# Fitting a helical minibinder to a CENP-V/GFA domain

One proline stands out on this target, a CENP-V/GFA domain-containing protein from the leotiomyceta fungi. It lies in a loop rich in proline and glycine, just where the end of a helix in a 94-residue minibinder meets the surface.

Target sequence: MSSMERKKVNGSCHCGFIKYTAIIKINPETGDIKPANRCNCSFCRKMSTTNHHLDGPQDFELISPASADEVATYSGEVKTCPRRFCSKCGVHVWMEGYYEYAGTKHELNVINLATIDQPQEGVDLSKVKPTYSNMLNGQPGPPGDVPFPHGMI

Starting binder sequence: GLSEEERRRREAERIFRSMYANMSPSERRRLIRLYEKALRNGGSEESLEEMKEFLRFIFFMYAIRQNLLYSEEEFEEKIDLFAEIFMEMYEELQ

In silico complex, binder last:
């Protein structure tokens, strides 16, 4: 926490249709990026996403295409937080929006860490140590440092 | 020195204050409304259940974002402590 620095990075899908910048939180001594969370829910597992929660919407900038309206979405059960993916190469890139819980809106601004471009100065994704969430039973519980049953490989 | 229980409560207080400071105004209002509802219903453990479920979600998101690793038992204990800490804070502000 106190050792984390905010760093602007470039990211993209595989084919280059989606390009963005984001401000991430990285430990400059170890290269670790936190959070780097892998959830065992069906969506996160099947998209193989490693979720990095940004500090807010101001920390994400779509460079191309010109508007997020040109980027394909998938909403599943949560209609207010569309998942943005490249319809040309299939890569899930980010999600933004909110979901409601107990009558309160909770903003989400999350990138898939795998979409941060490599090589890139000051960022080496091999240094990242993920944490894991268990969302199969629907009740939120503590994250762990190893995968939960039926979770990520 | 402090007892083990006192140490755990002081840690929970530090975490809760950080969590509360990071809540949006609407999240804080929701927590207040849930507690006030519980008070109208007698303040029993059952009447506090909705407030604790809200705190569970807030703590879950906080733990992910802050990379906090807890056992299931520690996680549940902290939720109970968060509720107690909030109730004391609310009463002091009245």
């Amino acid at each position: 926490m106190s050792s984390m620095e905010r760093k602007k990075v470039n990211g993209s899908c595989h084919c280059g249709f989606i390009k963005y910048t984001a401000i991430i939180k990285i430990n400059p001594e170890t290269g670790d990026i936190k959070p780097a969370n892998r959830c065992n829910c069906s969506f996160c597992r099947k998209m193989s996403t490693t979720n990095h929660h940004l500090d807010g919407p101001q920390d994400f900038e779509l460079i191309s295409p010109a508007s997020a309206d040109e980027v394909a979405t998938y909403s599943g059960e949560v209609k207010t937080c569309p998942r943005r993916f490249c319809s040309k190469c299939g890569v899930h890139v980010w999600m933004e929006g909110y979901y409601e819980y107990a009558g309160t809106k909770h903003e989400l601004n999350v990138i898939n860490l795998a979409t941060i471009d490599q090589p890139q100065e000051g960022v080496d994704l091999s240094k990242v140590k993920p944490t894991y969430s268990n969302m199969l039973n629907g009740q939120p519980g503590p994250p762990g440092d190893v995968p939960f049953p039926h979770g990520m490989i | 020195g402090l007892s083990e229980e006192e140490r755990r409560r002081r840690e929970a207080e530090r975490i809760f204050r950080s969590m509360y400071a990071n809540m949006s105004p609407s999240e804080r209002r929701r927590l207040i409304r849930l507690y006030e509802k519980a008070l109208r219903n007698g303040g029993s453990e059952e009447s506090l259940e909705e407030m604790k479920e809200f705190l569970r979600f807030i703590f879950f998101m906080y733990a992910i974002r802050q990379n906090l690793l807890y056992s299931e038992e520690e996680f549940e204990e902290k939720i109970d402590l968060f509720a107690e800490i909030f109730m004391e804070m609310y009463e002091e502000l009245q």

The proline is the target's Pro143. The binder's third helix reaches both this loop and an aromatic patch formed by target Tyr99, Tyr101 and His106, with support from the second and fourth helices. Each variant below is built on the best design so far and compared with it. All structures and outcomes are computed predictions, untested by experiment.

## 1. Phe57→Leu/Leu69→Tyr

After Phe57→Leu/Leu69→Tyr, the binder is predicted to hold the target more loosely than the starting design does. Binder Phe57, on helix 3, originally nestles among target Tyr99, Tyr101 and His106, while Leu69, in the following loop, lies along target Pro143, Gly144 and Asp145. Losing a ring from the aromatic patch could be costly, but the variant cannot be placed reliably, so the cause is uncertain.

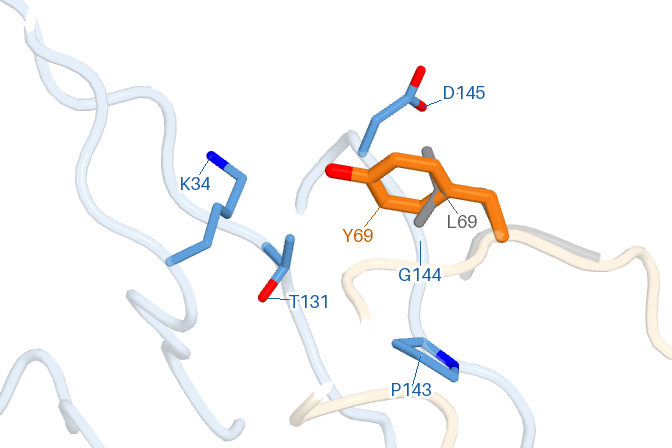
Leu69→Tyr, with the old side chain in gray, the new one in orange, and target residues including Pro143, Gly144 and Asp145 in blue. Throughout, dashed lines are the polar contacts of just the one model drawn; the text follows the consensus of the predictions, so the two can differ.

## 2. Phe54→Gln/Phe60→Met

For Phe54→Gln/Phe60→Met, the modelled interface binds far better, and both helix 3 changes are carried forward. Where Phe54 rested against target Ala102 and His106, glutamine hydrogen-bonds to Thr104 and the backbone of Tyr101 and Ala102. Binder Met60 keeps its predecessor's contacts with target Met135, Pro140 and Gly141. An amide may suit that polar turn, and a flexible chain may fit the loop more easily, but their contributions cannot be separated.

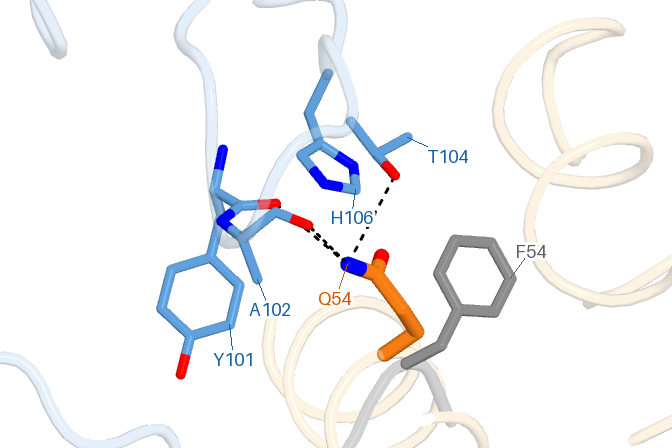
Phe54→Gln beside target Tyr101, Ala102, Thr104 and His106.

## 3. Met61→Arg/Arg65→Lys

The Met61→Arg/Arg65→Lys variant is predicted to bind far worse and is dropped. Beforehand, Met61 on helix 3 grazes target His53 and Leu108, and binder Arg65 hydrogen-bonds to target His53 and the Glu107 backbone. No dependable arrangement emerges afterward. A charge beside the target's leucine might be unwelcome, or lysine might lack arginine's reach.

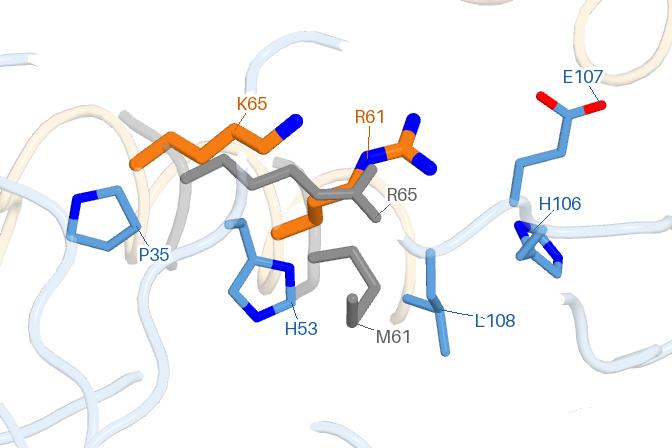
Met61→Arg/Arg65→Lys near target His53, Glu107 and Leu108.

## 4. Arg30→His/Gln54→Thr

Consider Arg30→His/Gln54→Thr: predicted affinity is lowered, so neither is kept. On helix 2, Arg30 leaned on target Thr104, and histidine adds hydrogen bonds to that residue and the Ala102 backbone. Binder Thr54, however, loses glutamine's hydrogen bonds and only brushes the same turn. Threonine is probably too short here, although the bond from binder Arg65 to target His53 also disappears.

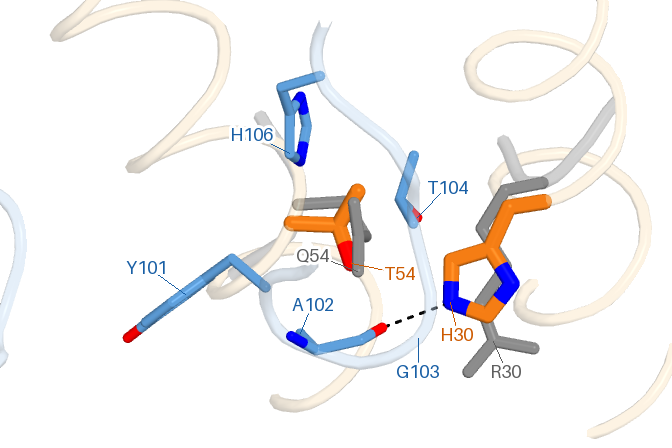
Arg30→His/Gln54→Thr around target Tyr101, Ala102, Gly103 and Thr104.

## 5. Arg30→Ile/Ile64→Val

Computed against the best design so far, Arg30→Ile/Ile64→Val is about flat for binding and is not adopted. Isoleucine at binder position 30 meets target Thr104 as arginine did. Near the end of helix 3, valine retains Ile64's contacts with target Asn37 and Pro143. It is a carbon smaller but branches at the same point, which may preserve the fit.

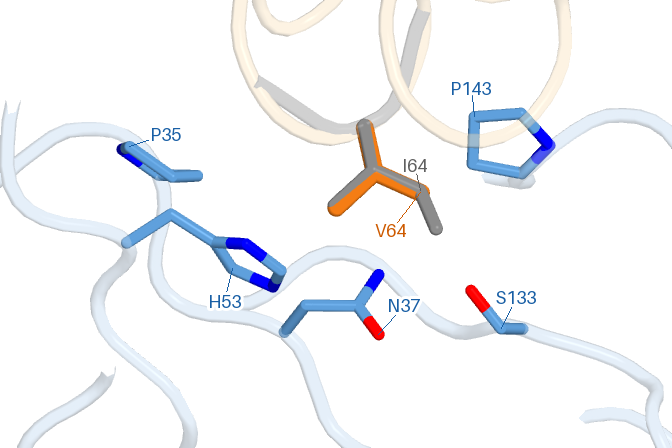
Ile64→Val among target Pro35, Asn37 and Pro143.

## 6. Ser26→Lys/Leu69→Phe

With Ser26→Lys/Leu69→Phe, the binder is expected to hold on about as tightly as before, and the pair is set aside. Like serine, lysine on helix 2 only skims target Thr104. Phenylalanine covers leucine's stretch of the target, Pro143 to Asp145, and also reaches Thr131. Meanwhile binder Arg65 loses its hydrogen bonds, perhaps offsetting the extra packing.

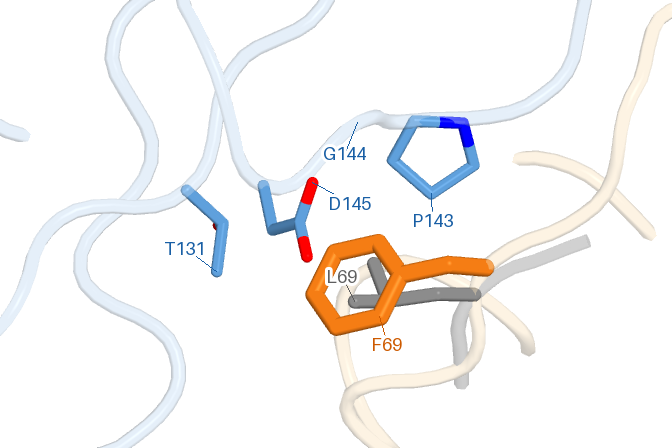
Leu69→Phe beside target Thr131, Pro143, Gly144 and Asp145.

## 7. Ala63→Ser/Glu72→Gln

The interface of the Ala63→Ser/Glu72→Gln variant binds better in the prediction, making this the best design so far. Serine on helix 3 sits against target Pro143 just as alanine did. On helix 4, glutamine touches target Pro142 more lightly than glutamate did. These contacts do not explain the gain. Removing a negative charge near a largely nonpolar stretch of loop is one possibility, but neither change is tested alone.

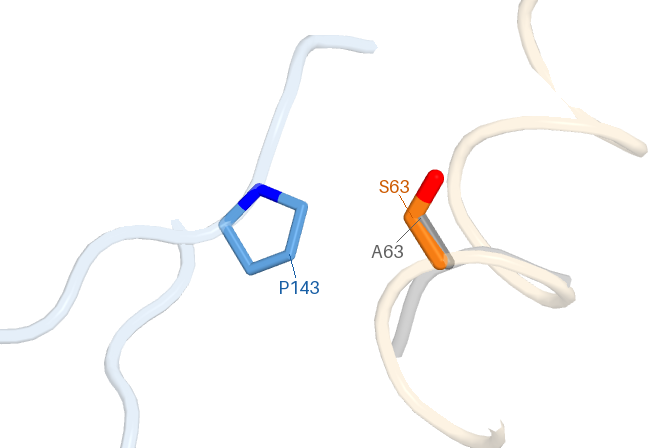
Ala63→Ser next to target Pro143.

## 8. Glu27→Asp/Ile64→Leu

The Glu27→Asp/Ile64→Leu variant is modelled as binding worse and is discarded. Glu27 on helix 2 hydrogen-bonds to target His106, whereas the shorter aspartate settles against Thr104. Leucine at binder position 64 keeps target Asn37 but trades Pro143 for Pro35. Binder Gln54 also loses its bonds to the target backbone. Either reduced reach or altered branching could be responsible.

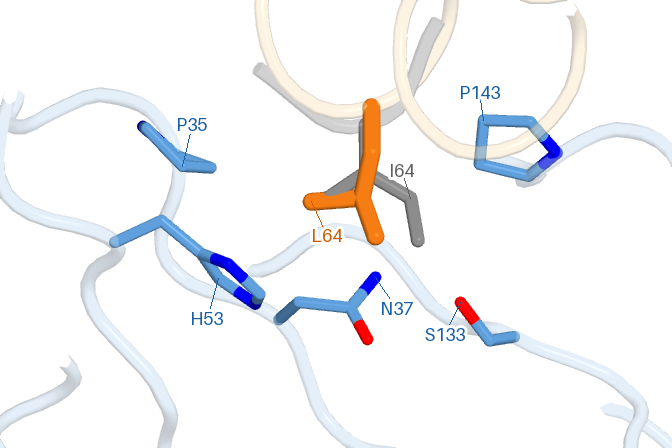
Ile64→Leu among target Pro35, Asn37 and Pro143.

## 9. Ile79→Leu

Take Ile79→Leu on its own: predicted affinity is raised, and the change is carried forward. Neither side chain at this helix 4 position makes lasting contact with the target, so the effect is presumably indirect, perhaps through how the helices settle together.

Elsewhere, binder Arg56 gains contact with target Gln139, and binder Met61 with target His53. Binder Arg65 switches its backbone partner from target Glu107 to Leu54. In exchange, binder Arg30 eases off target Thr104, and binder Gln54 gives up its bond to the target's Tyr101 backbone.

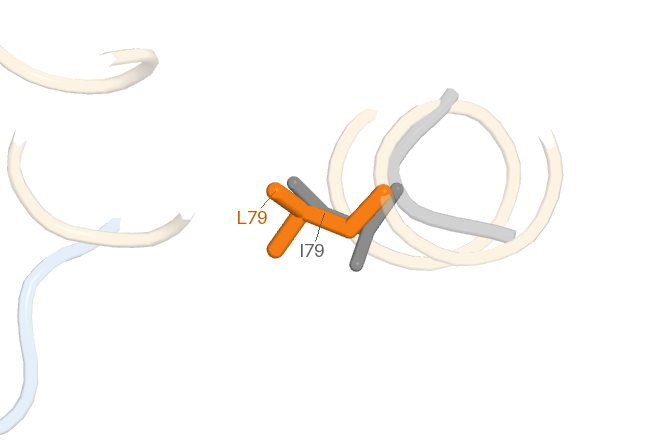
Ile79→Leu, with no target residue near enough to be drawn.

## 10. Gln54→Tyr/Leu69→Ala

For Gln54→Tyr/Leu69→Ala, the computed outcome is strongly negative for binding, and both are rejected. Tyrosine replaces glutamine's hydrogen bond to target Thr104 with packing against Tyr101, Ala102 and His106, much like the original phenylalanine. Alanine still meets target Gly144 and Asp145 but falls short of Pro143. The hydrogen bond from binder Glu53 to target Tyr101 goes too, so both parts of the site may suffer.

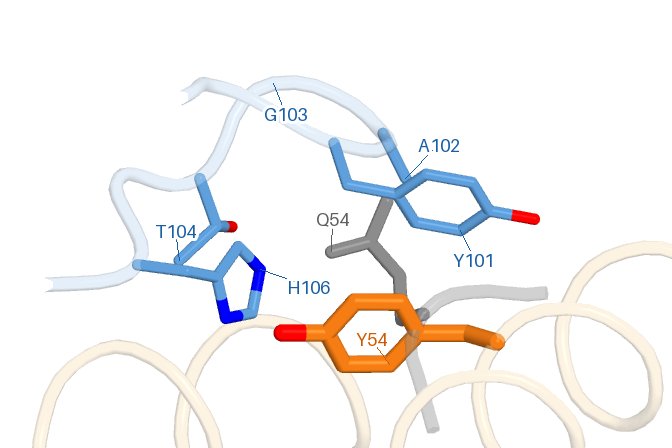
Gln54→Tyr beside target Tyr101, Ala102, Thr104 and His106.

## 11. Arg30→Lys

After Arg30→Lys, the binder's predicted hold is about as tight as that of the best design so far, so arginine stays. Both side chains are positive, and both make only glancing contact with target Ala102 and Thr104. There seems to be little for such a conservative swap to disturb.

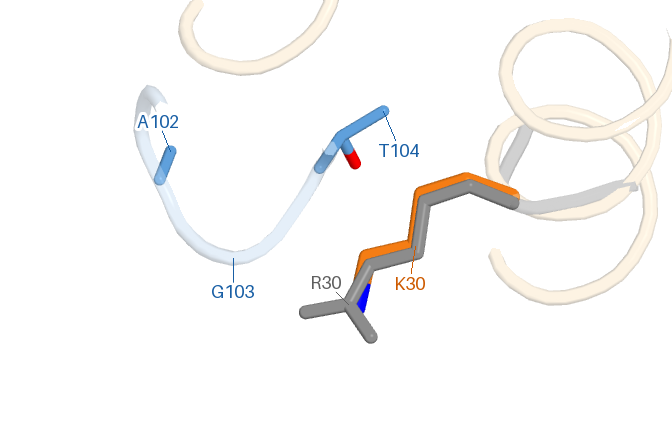
Arg30→Lys near target Ala102, Gly103 and Thr104.

## 12. Ser26→Gln/Gln66→Val

With Ser26→Gln/Gln66→Val, the modelled interface binds worse, and the pair is left behind. Glutamine lies against target Lys105, which serine hardly reached, while valine loses binder Gln66's faint contact with target Met1. These small shifts at the rim offer no clear explanation for the decline.

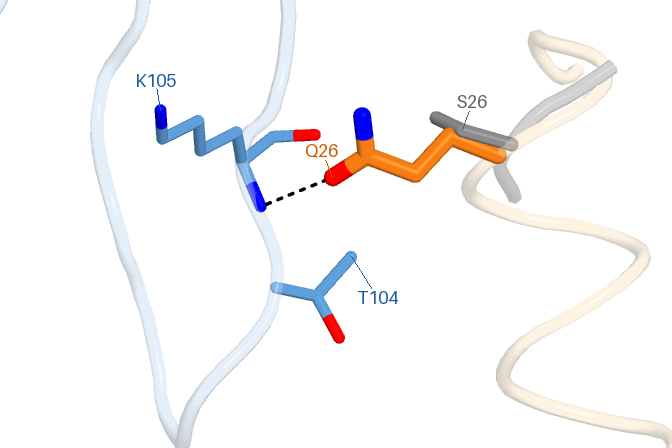
Ser26→Gln beside target Thr104 and Lys105.

## 13. Met60→Tyr/Gln72→Phe

The Met60→Tyr/Gln72→Phe variant is expected to bind far worse and is not kept. Tyrosine preserves methionine's contacts with target Met135 and Pro140 and adds Ser133. Phenylalanine, like glutamine, merely grazes target Pro142. Binder Arg65 swings from the backbone of target Leu54 back to Glu107. The bulky rings may shift how the binder sits, though neither can be singled out.

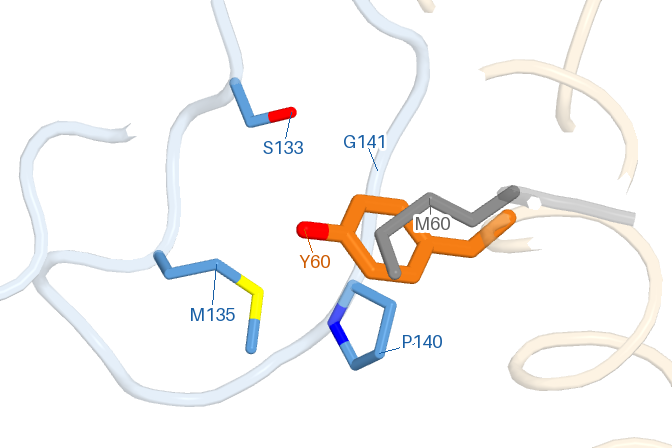
Met60→Tyr among target Ser133, Met135, Pro140 and Gly141.

## 14. Arg65→Ala

Consider Arg65→Ala: predicted affinity is sharply lowered, so arginine is retained. From the end of helix 3, arginine hydrogen-bonds to the backbone of target Leu54, whereas alanine has no persistent target contact. Because this change comes alone, the loss belongs to position 65. A long, charged hydrogen-bond donor appears valuable here, even though its partner varies between designs.

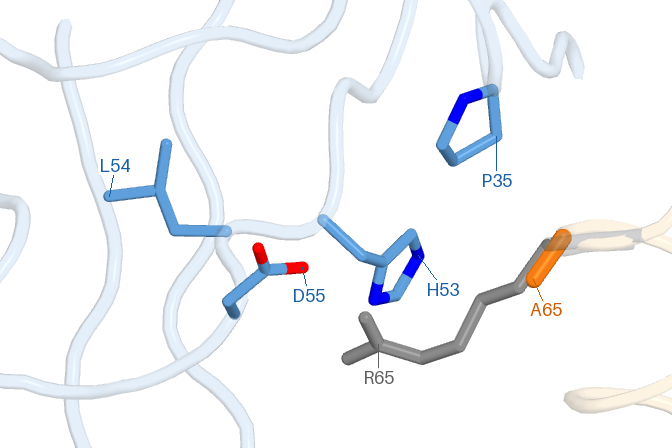
Arg65→Ala near target Pro35, His53, Leu54 and Asp55.

## 15. Met60→Tyr/Leu79→Ile

Computed against the best design so far, Met60→Tyr/Leu79→Ile is negative for binding and is dropped. Tyrosine again covers target Met135 and Pro140, this time also hydrogen-bonding to Ser133. Binder position 79 stays off the interface, while binder Arg65 exchanges target Leu54 for His53 and Glu107. Undoing the helpful Leu79 could explain the decline by itself, so this shows only that tyrosine does not make up for it.

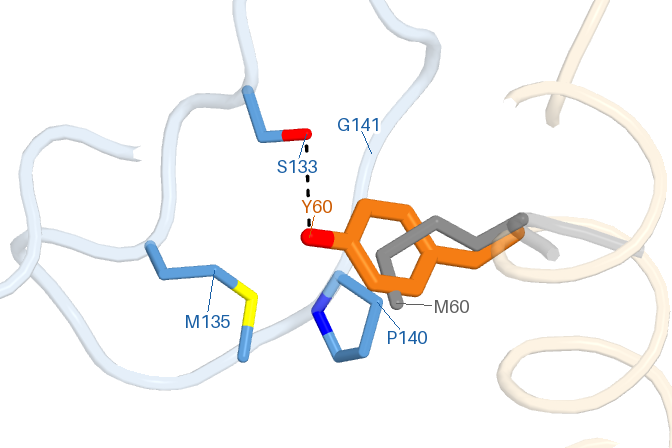
Met60→Tyr with target Ser133, Met135, Pro140 and Gly141.

## 16. Arg56→Gln/Phe75→Tyr

After Arg56→Gln/Phe75→Tyr, the binder is predicted to hold on more loosely, and neither change survives. Arg56 on helix 3 spans target Tyr101, Gln139 and Pro140, but glutamine reaches only Pro140. Tyrosine on helix 4 lies over target Gly141 and Pro142 as phenylalanine did. Binder Glu53 also loses its hydrogen bond to target Tyr101. The lost contacts suggest position 56 as the cause, without ruling out the new hydroxyl.

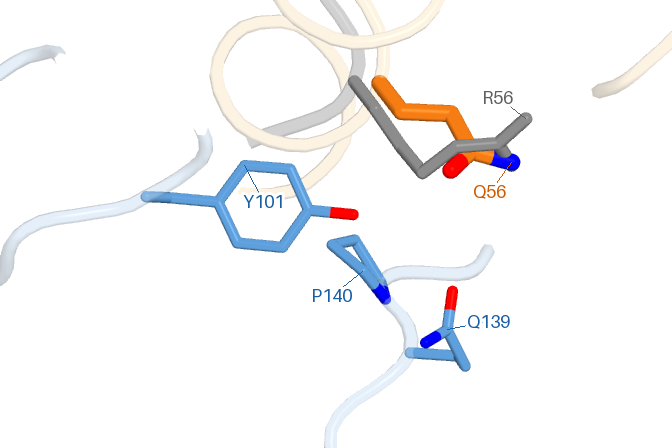
Arg56→Gln beside target Tyr101, Gln139 and Pro140.

## 17. Leu68→Arg/Leu69→Tyr

For Leu68→Arg/Leu69→Tyr, the predicted interface binds worse, so both loop leucines remain. Binder position 68 only brushes target Pro143 either way. Tyrosine keeps Leu69's contacts with target Pro143 to Asp145 and adds Thr131, as phenylalanine did earlier. The contacts leave the loss unexplained.

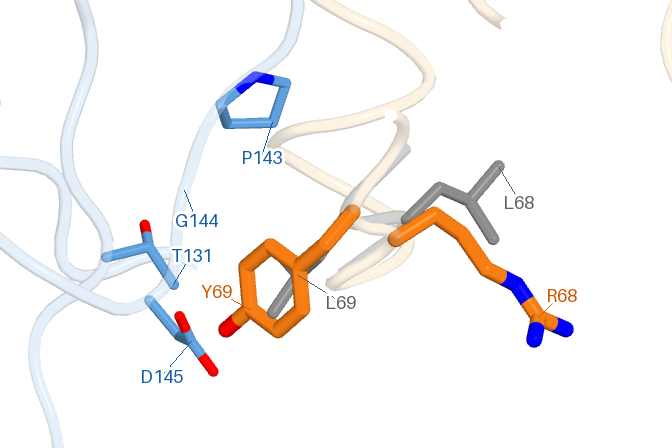
Leu68→Arg/Leu69→Tyr along target Thr131, Pro143, Gly144 and Asp145.

## What this target wants

The best design overall is variant 9, which carries Phe54→Gln/Phe60→Met/Ala63→Ser/Glu72→Gln/Ile79→Leu. It is predicted to bind far better than the start, with a confidently modelled interface.

Final binder sequence: GLSEEERRRREAERIFRSMYANMSPSERRRLIRLYEKALRNGGSEESLEEMKEQLRFIFMMYSIRQNLLYSQEEFEEKLDLFAEIFMEMYEELQ

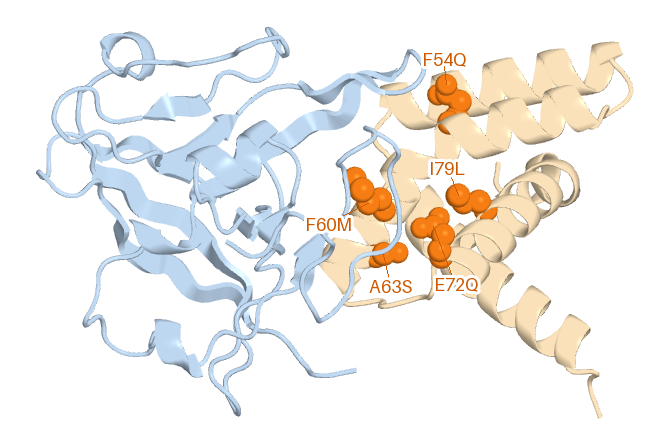
The final complex, with the target in pale blue, the binder in pale orange, and side chains that differ from the start as orange spheres.

At the target's aromatic patch, the predictions favor a ring surrounded by polar side chains with enough reach. Binder Phe57 supplies the ring, while Glu27, Glu53 and Gln54 hydrogen-bond to target His106, Tyr101 and Thor104, respectively. The binder's long Arg56 bridges from there to the proline-rich loop.

Along that loop, they favor mostly nonpolar cover from binder Met60, Ile64, Leu69 and Phe75, with small Ser63 against target Pro143 and neutral Gln72 at the edge. The clearest evidence, from single changes, supports binder Arg65 reaching the target backbone and Leu79 behind the interface. Position 30 appears tolerant.

The predictions argue against removing Arg65. More tentatively, since these changes come in pairs, they disfavor shortening binder positions 27, 54 or 56, losing the ring at 57, placing rings at 54 or 60, and putting tyrosine at 69. Several larger side chains touch more of this target in variants with no better predicted binding, so extra contact alone is a poor reason to keep a change.